# A minibinder against the UPF0102 protein VP0448

The starting design is a 65-residue minibinder that lays its first helix across strands and loops of the bacterial UPF0102 protein VP0448. Its second strand pairs with a target strand through backbone hydrogen bonds, and its second helix also reaches the target. All structures and binding effects described here come from computation rather than measurement.

Target sequence: MGLFSKRQIGNQYETLAKQYLQRQGLRFLDQNYLTKFGEIDLIFQQDETIVFVEVKYRKNDHFGSAAEMVTNAKMRKLIKTAQVWLSQQRTMNTIDYRFDVIAIHDSGRDINWIQNAISEG

Starting binder sequence: MIILTVPPELLMNVALAASDLFHRNGRPFSAYINDDGKLYLNGVEDYKIKEDLDRIIAELKEEEQ

The predicted pose of the binder on its target:
């Protein structure tokens, strides 16, 4: 049994987050949506709201450390990427949306769902 | 239930730090932002957790400035 690469470990956590949200009743739409601005890990729908999801694996060394912070630049990239996805939807109606974060601790044994975690401003 | 008023640009990082704090204390955690713009933490309320969270928020505000 070989060692998992960083990409394989990241895919593992995205899969756990996807399964978690599906168990909460959300409808899966897409994953690893990539644009020139950035990438969105998971896209779900809850009722009439589109839910863009960032998956974060949390090491338990420190909390609130600079190494584990999400920068304003990263948040802006997420927002721009979401706007591209929204613009590609075939509807004339305004689409309700939000950004959620799934924080995964302890190799997946503790999963925290943080709803509406990114504000545009 | 813990309710926090946090600058919008810090919401994600405060929520992540709170997730770490609750995990370290063996406490269940979830969170959401309500229509009032406040961060609602759905977890067991504890004076020590609230105190530590206030310190983390202050530290994050300092780093942002």

## The strand pairing and the edges of the interface

Is the A31->R variant predicted to be the better binder? No, it is predicted to be far worse. Binder A31, in the second strand, forms backbone hydrogen bonds with target W113 and Q115 and rests against I114. With arginine, no reliable bound arrangement emerges, perhaps because the long, charged side chain cannot fit where a methyl group sits.

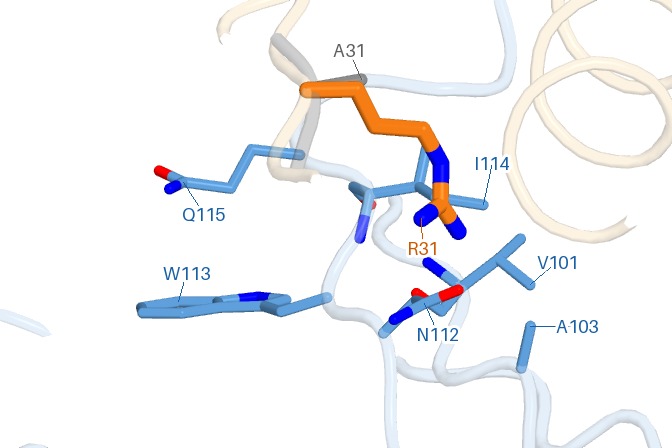
A31->R, overlaid on the earlier design's pose near target W113, I114 and Q115, with the old side chain gray, the new one orange and target residues blue. Here and below, any dashes link polar atoms that lie close in one sampled model; the text follows the consensus of the predictions, so the two can differ.

Is the interaction with the target likely to be reinforced by L11->R? Yes, predicted binding improves, and this variant becomes the running best. In the first helix, leucine and arginine alike only graze target A117 and S119, while binder S19 loses its packing against target N112. Arginine may suit a partly exposed position better, but the contacts do not explain the gain.

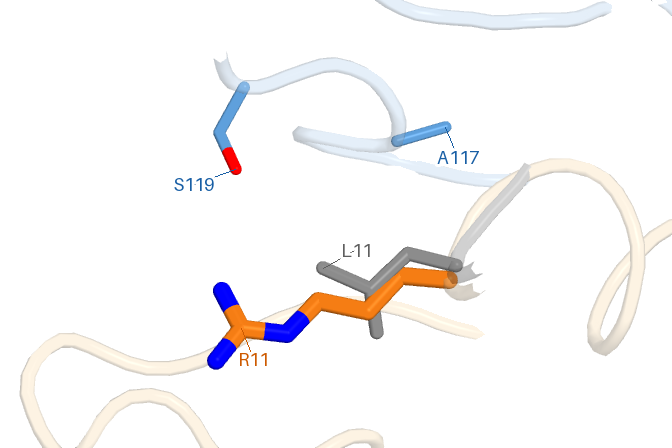
L11->R beside target A117 and S119.

Does E59->K send predicted binding up, down, or leave it flat? Down. Neither side chain holds a lasting contact with the target from this spot in the second helix. The charge reversal might disturb the binder's own electrostatics or its longer-range attraction to the target.

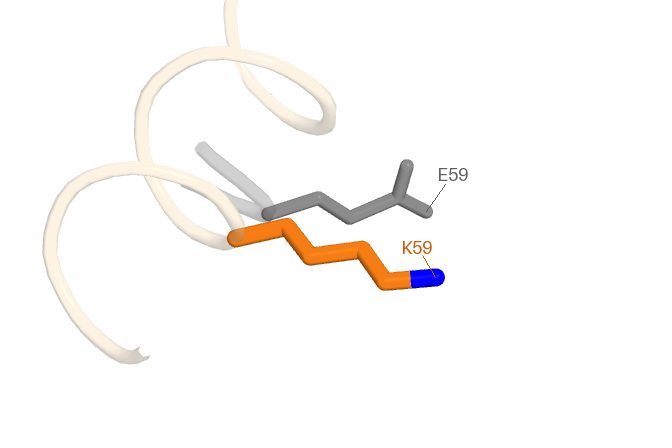
E59->K, with no target residue near enough to draw.

Is the I33->V variant expected to bind better? Yes, and valine joins R11 in the running best. Both residues, in the second strand, make backbone hydrogen bonds to target Q115 and N116 and lie against N116. Valine keeps the branched shape that favors strands with one carbon fewer, though the unchanged contacts leave the benefit unexplained.

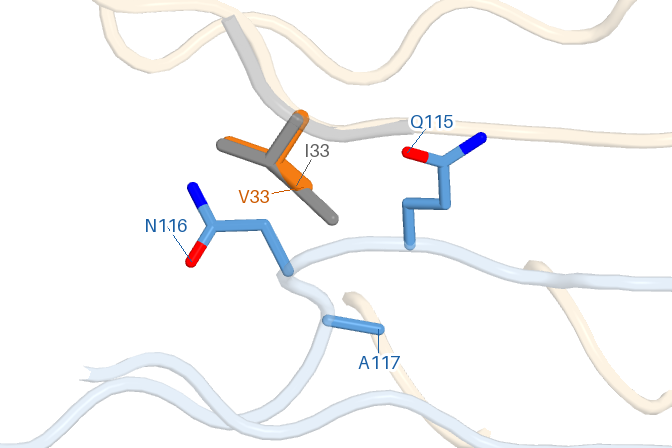
I33->V beside target Q115, N116 and A117.

## The binding face of the first helix

Is R24->M likely to reinforce the interaction? No, predicted binding stays about the same, so arginine is kept. In the running best, binder R24 only brushes target D61, and methionine is similarly loose against N60 and F63. Exchanging such marginal loop contacts appears to matter little.

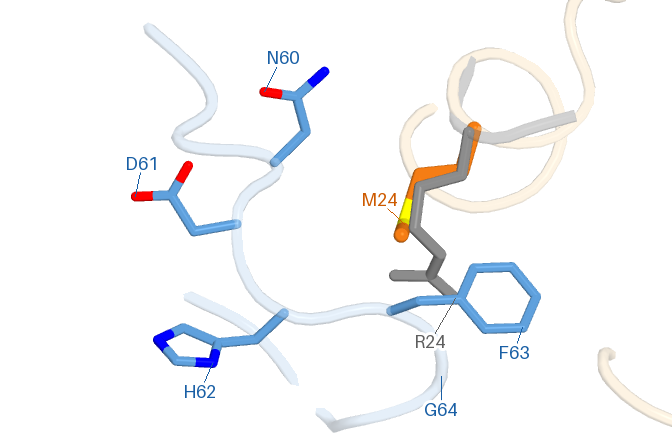
R24->M near target N60, D61 and F63.

Up, down, or flat: how does M12->Q affect predicted binding? Up, and the substitution is carried forward. Binder M12 sits among target V70, M75, V101, A117 and I118. Glutamine keeps V70, V101 and I118 and restores a backbone hydrogen bond with A117 seen in the starting design. Binder N13 and R24 also regain packing against target V70 and F63, respectively. Since the restored bond joins backbones, the benefit may come from how the helix settles more than from glutamine's polar tip.

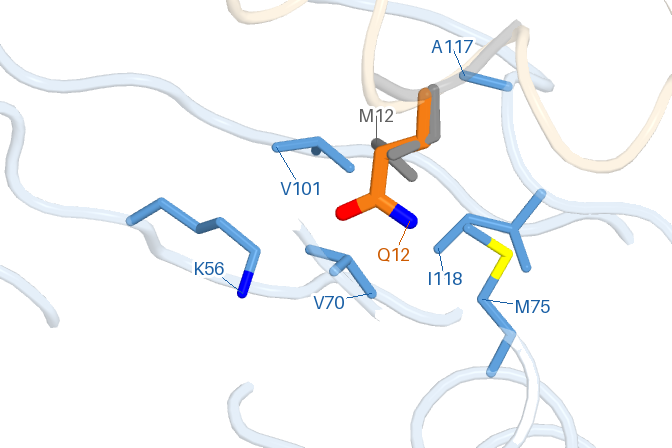
M12->Q among target V70, M75, V101, A117 and I118.

Is the L16->F variant predicted to be the better binder? No, it fares far worse. Binder L16 nestles against target K56 and R58, whose long side chains offer hydrocarbon surface despite their charged ends. The phenylalanine variant cannot be placed with confidence, suggesting that a rigid ring is too bulky for this space.

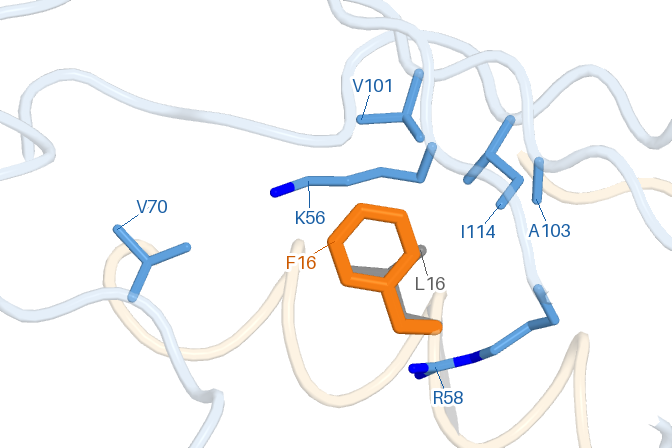
L16->F near target K56, R58, V70 and V101.

Is the interaction likely to be strengthened by S19->T? No, it is predicted to be badly undermined. Binder S19 hydrogen-bonds to target H105 and N112. Threonine retains a hydroxyl, yet the variant has no dependable pose. Its extra methyl group may crowd the site, and its branching is less favorable in a helix.

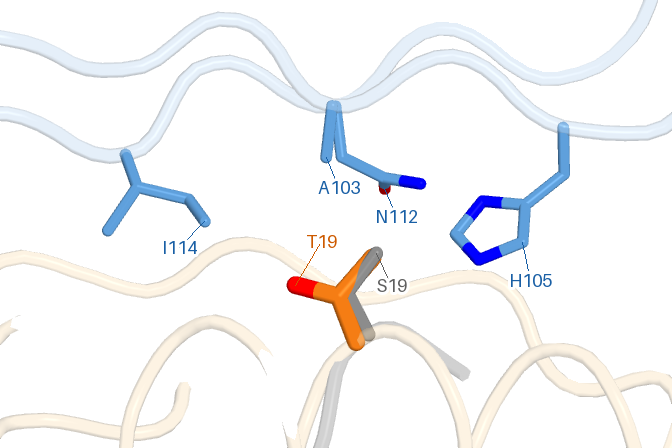
S19->T near target A103, H105, N112 and I114.

Does modelled binding go up, down, or stay flat with R24->W? Sharply down. Tryptophan leans on target F63, as arginine now does. Binder Q12 picks up contact with target A117, while binder F29 gains packing on target I114 but loses its backbone hydrogen bond to N112. The large ring may shift the binder enough to cost more than the added packing repays.

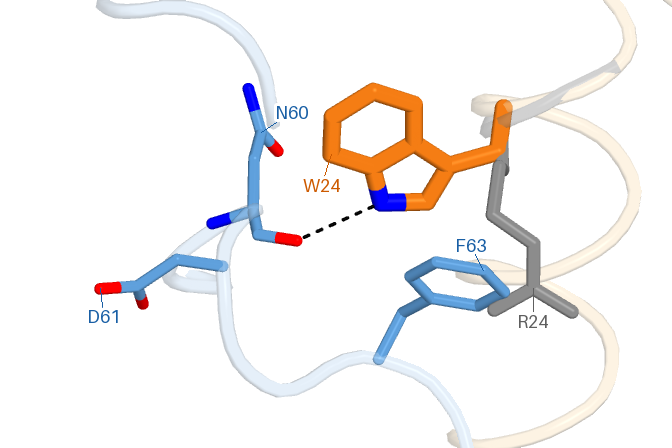
R24->W beside target N60, D61 and F63.

Is the Q12->Y variant predicted to bind better than the running best? No, it is predicted to be worse. Tyrosine keeps contact with target V70, V101 and I118 and adds M75. However, the backbone hydrogen bond to A117 disappears, as does binder R24's packing against target F63. As with methionine, touching more of this hydrophobic patch seems less useful than letting the backbones meet.

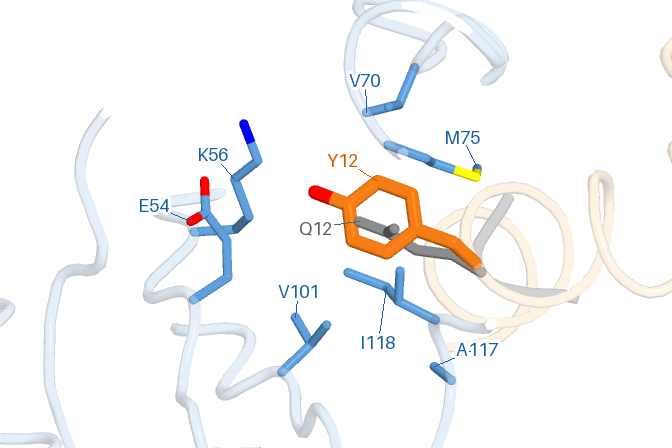
Q12->Y among target V70, M75, V101, A117 and I118.

## Where the first helix meets the target's loops

Is H23->E likely to reinforce the interaction? No, predicted binding is much weaker. Binder H23 fits against target H105, D106 and D110 and hydrogen-bonds to D110. With glutamate the bound arrangement becomes uncertain, plausibly because its negative charge is repelled by the aspartates.

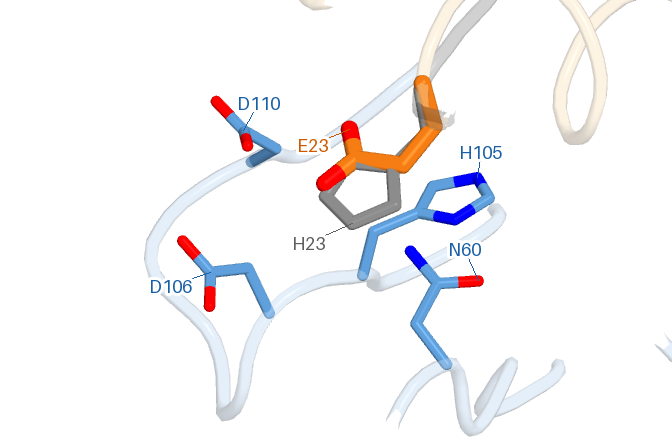
H23->E near target H105, D106 and D110.

Up, down, or flat: what does N13->W do to predicted binding? Down, by a wide margin. Like asparagine, tryptophan lies against target M69 and V70 and hydrogen-bonds to the V70 backbone. Neighboring binder Q12, however, loses its contact with target V70. Crowding by the ring is possible, although this modest change hardly accounts for so large a drop.

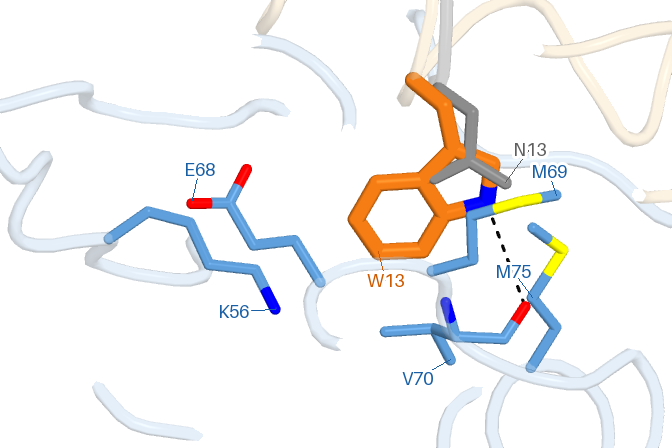
N13->W beside target E68, M69 and V70.

Is the D20->T variant expected to be the better binder? No, it is predicted to be far worse. Binder D20 forms a salt bridge with target R58. Threonine gives that up and touches target D61 and F63 instead, while binder Q12 and S19 gain packing against target A117 and N112, respectively. These contacts apparently cannot replace the charge pair.

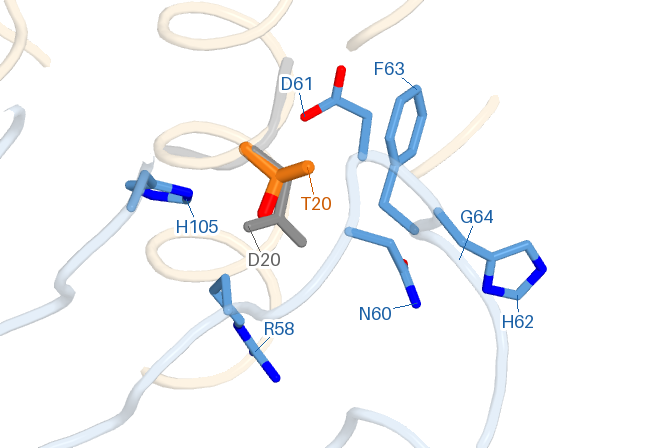
D20->T near target R58, D61 and F63.

Is the interaction likely to be reinforced by H23->R? No, it is predicted to be severely weakened. A positive charge might seem suited to target D106 and D110, yet histidine's packing and hydrogen bond give way to an unreliable pose. Since glutamate also fares poorly, the site probably depends on histidine's compact ring and bonding geometry more than on charge.

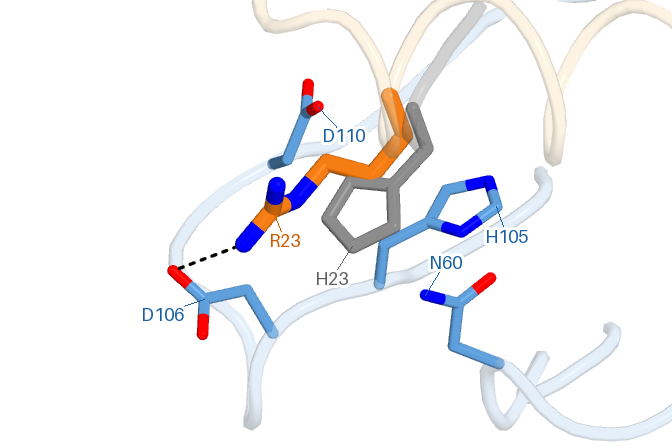
H23->R near target H105, D106 and D110.

Is predicted binding up, down, or flat with E9->L? Flat, so glutamate stays. Binder E9 only skims target N72 and M75. Leucine makes fuller contact with N72, and binder Q12 gains packing on target A117. A hydrophobic side chain may have little to gain from a polar partner at the rim.

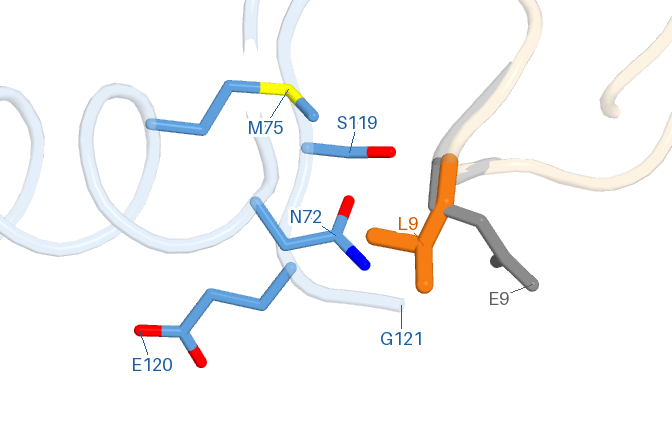
E9->L near target N72, M75 and S119.

Is the R24->P variant predicted to be the better binder? No, it comes out far worse. Arginine rests against target F63, whereas the proline variant finds no convincing placement. Proline lacks the backbone amide hydrogen that helical bonding needs, so it may distort this end of the helix, including the adjacent binder H23.

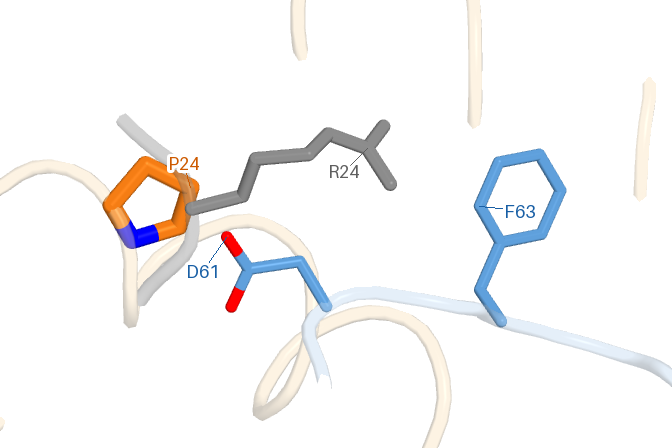
R24->P beside target D61 and F63.

Is D20->S likely to strengthen the interaction? No, predicted binding falls steeply. Serine cannot reproduce aspartate's salt bridge to target R58, and the variant's position on the target is unresolved. Together with the threonine result, this suggests that a small polar side chain needs negative charge to serve here.

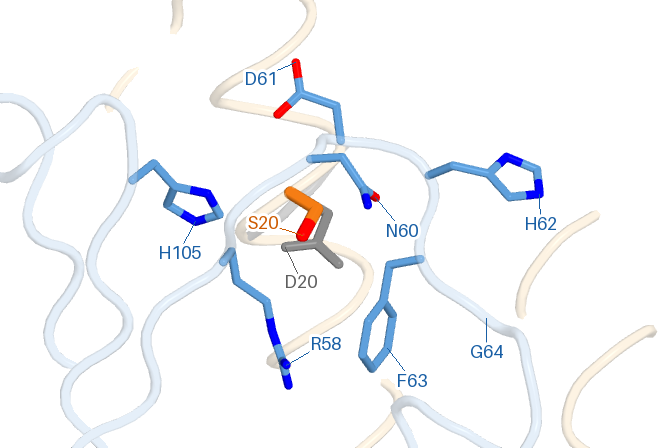
D20->S near target R58, F63 and H105.

## The interface as a whole

The best design overall carries L11->R, I33->V and M12->Q. It is predicted to bind far better than the starting design, and its interface is modelled with confidence.

Final binder sequence: MIILTVPPELRQNVALAASDLFHRNGRPFSAYVNDDGKLYLNGVEDYKIKEDLDRIIAELKEEEQ

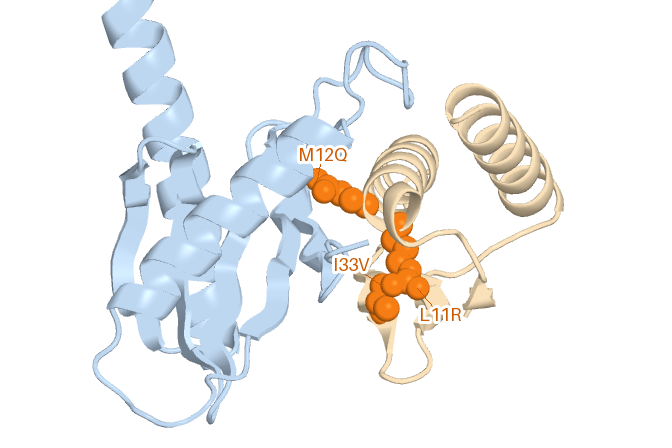
The final complex, with the target pale blue, the binder pale orange and the side chains that differ from the start as orange spheres.

The predictions favor a closely fitted first helix beside a paired strand. On the binder's helix, they favor glutamine at 12 against target V70, V101 and I118, a compact asparagine at 13 bonding to the target V70 backbone, and leucine at 16 against target K56 and R58. Farther along, they favor specific polar partners: serine at 19 for target H105 and N112, aspartate at 20 for target R58, and histidine at 23 for target D110. On the binder's strand, a small alanine at 31 and valine at 33 suit backbone pairing with target W113 through N116.

The binder's periphery allows more freedom. Arginine is preferred to leucine at 11, and leucine at 9 and methionine at 24 are tolerated, although lysine at 59 is disfavored. Above all, the predictions argue against bulky aromatics at 12, 13, 16 or 24, added bulk at 19 or 31, glutamate or arginine at 23, loss of the negative charge at 20, and proline at 24 in the binding helix.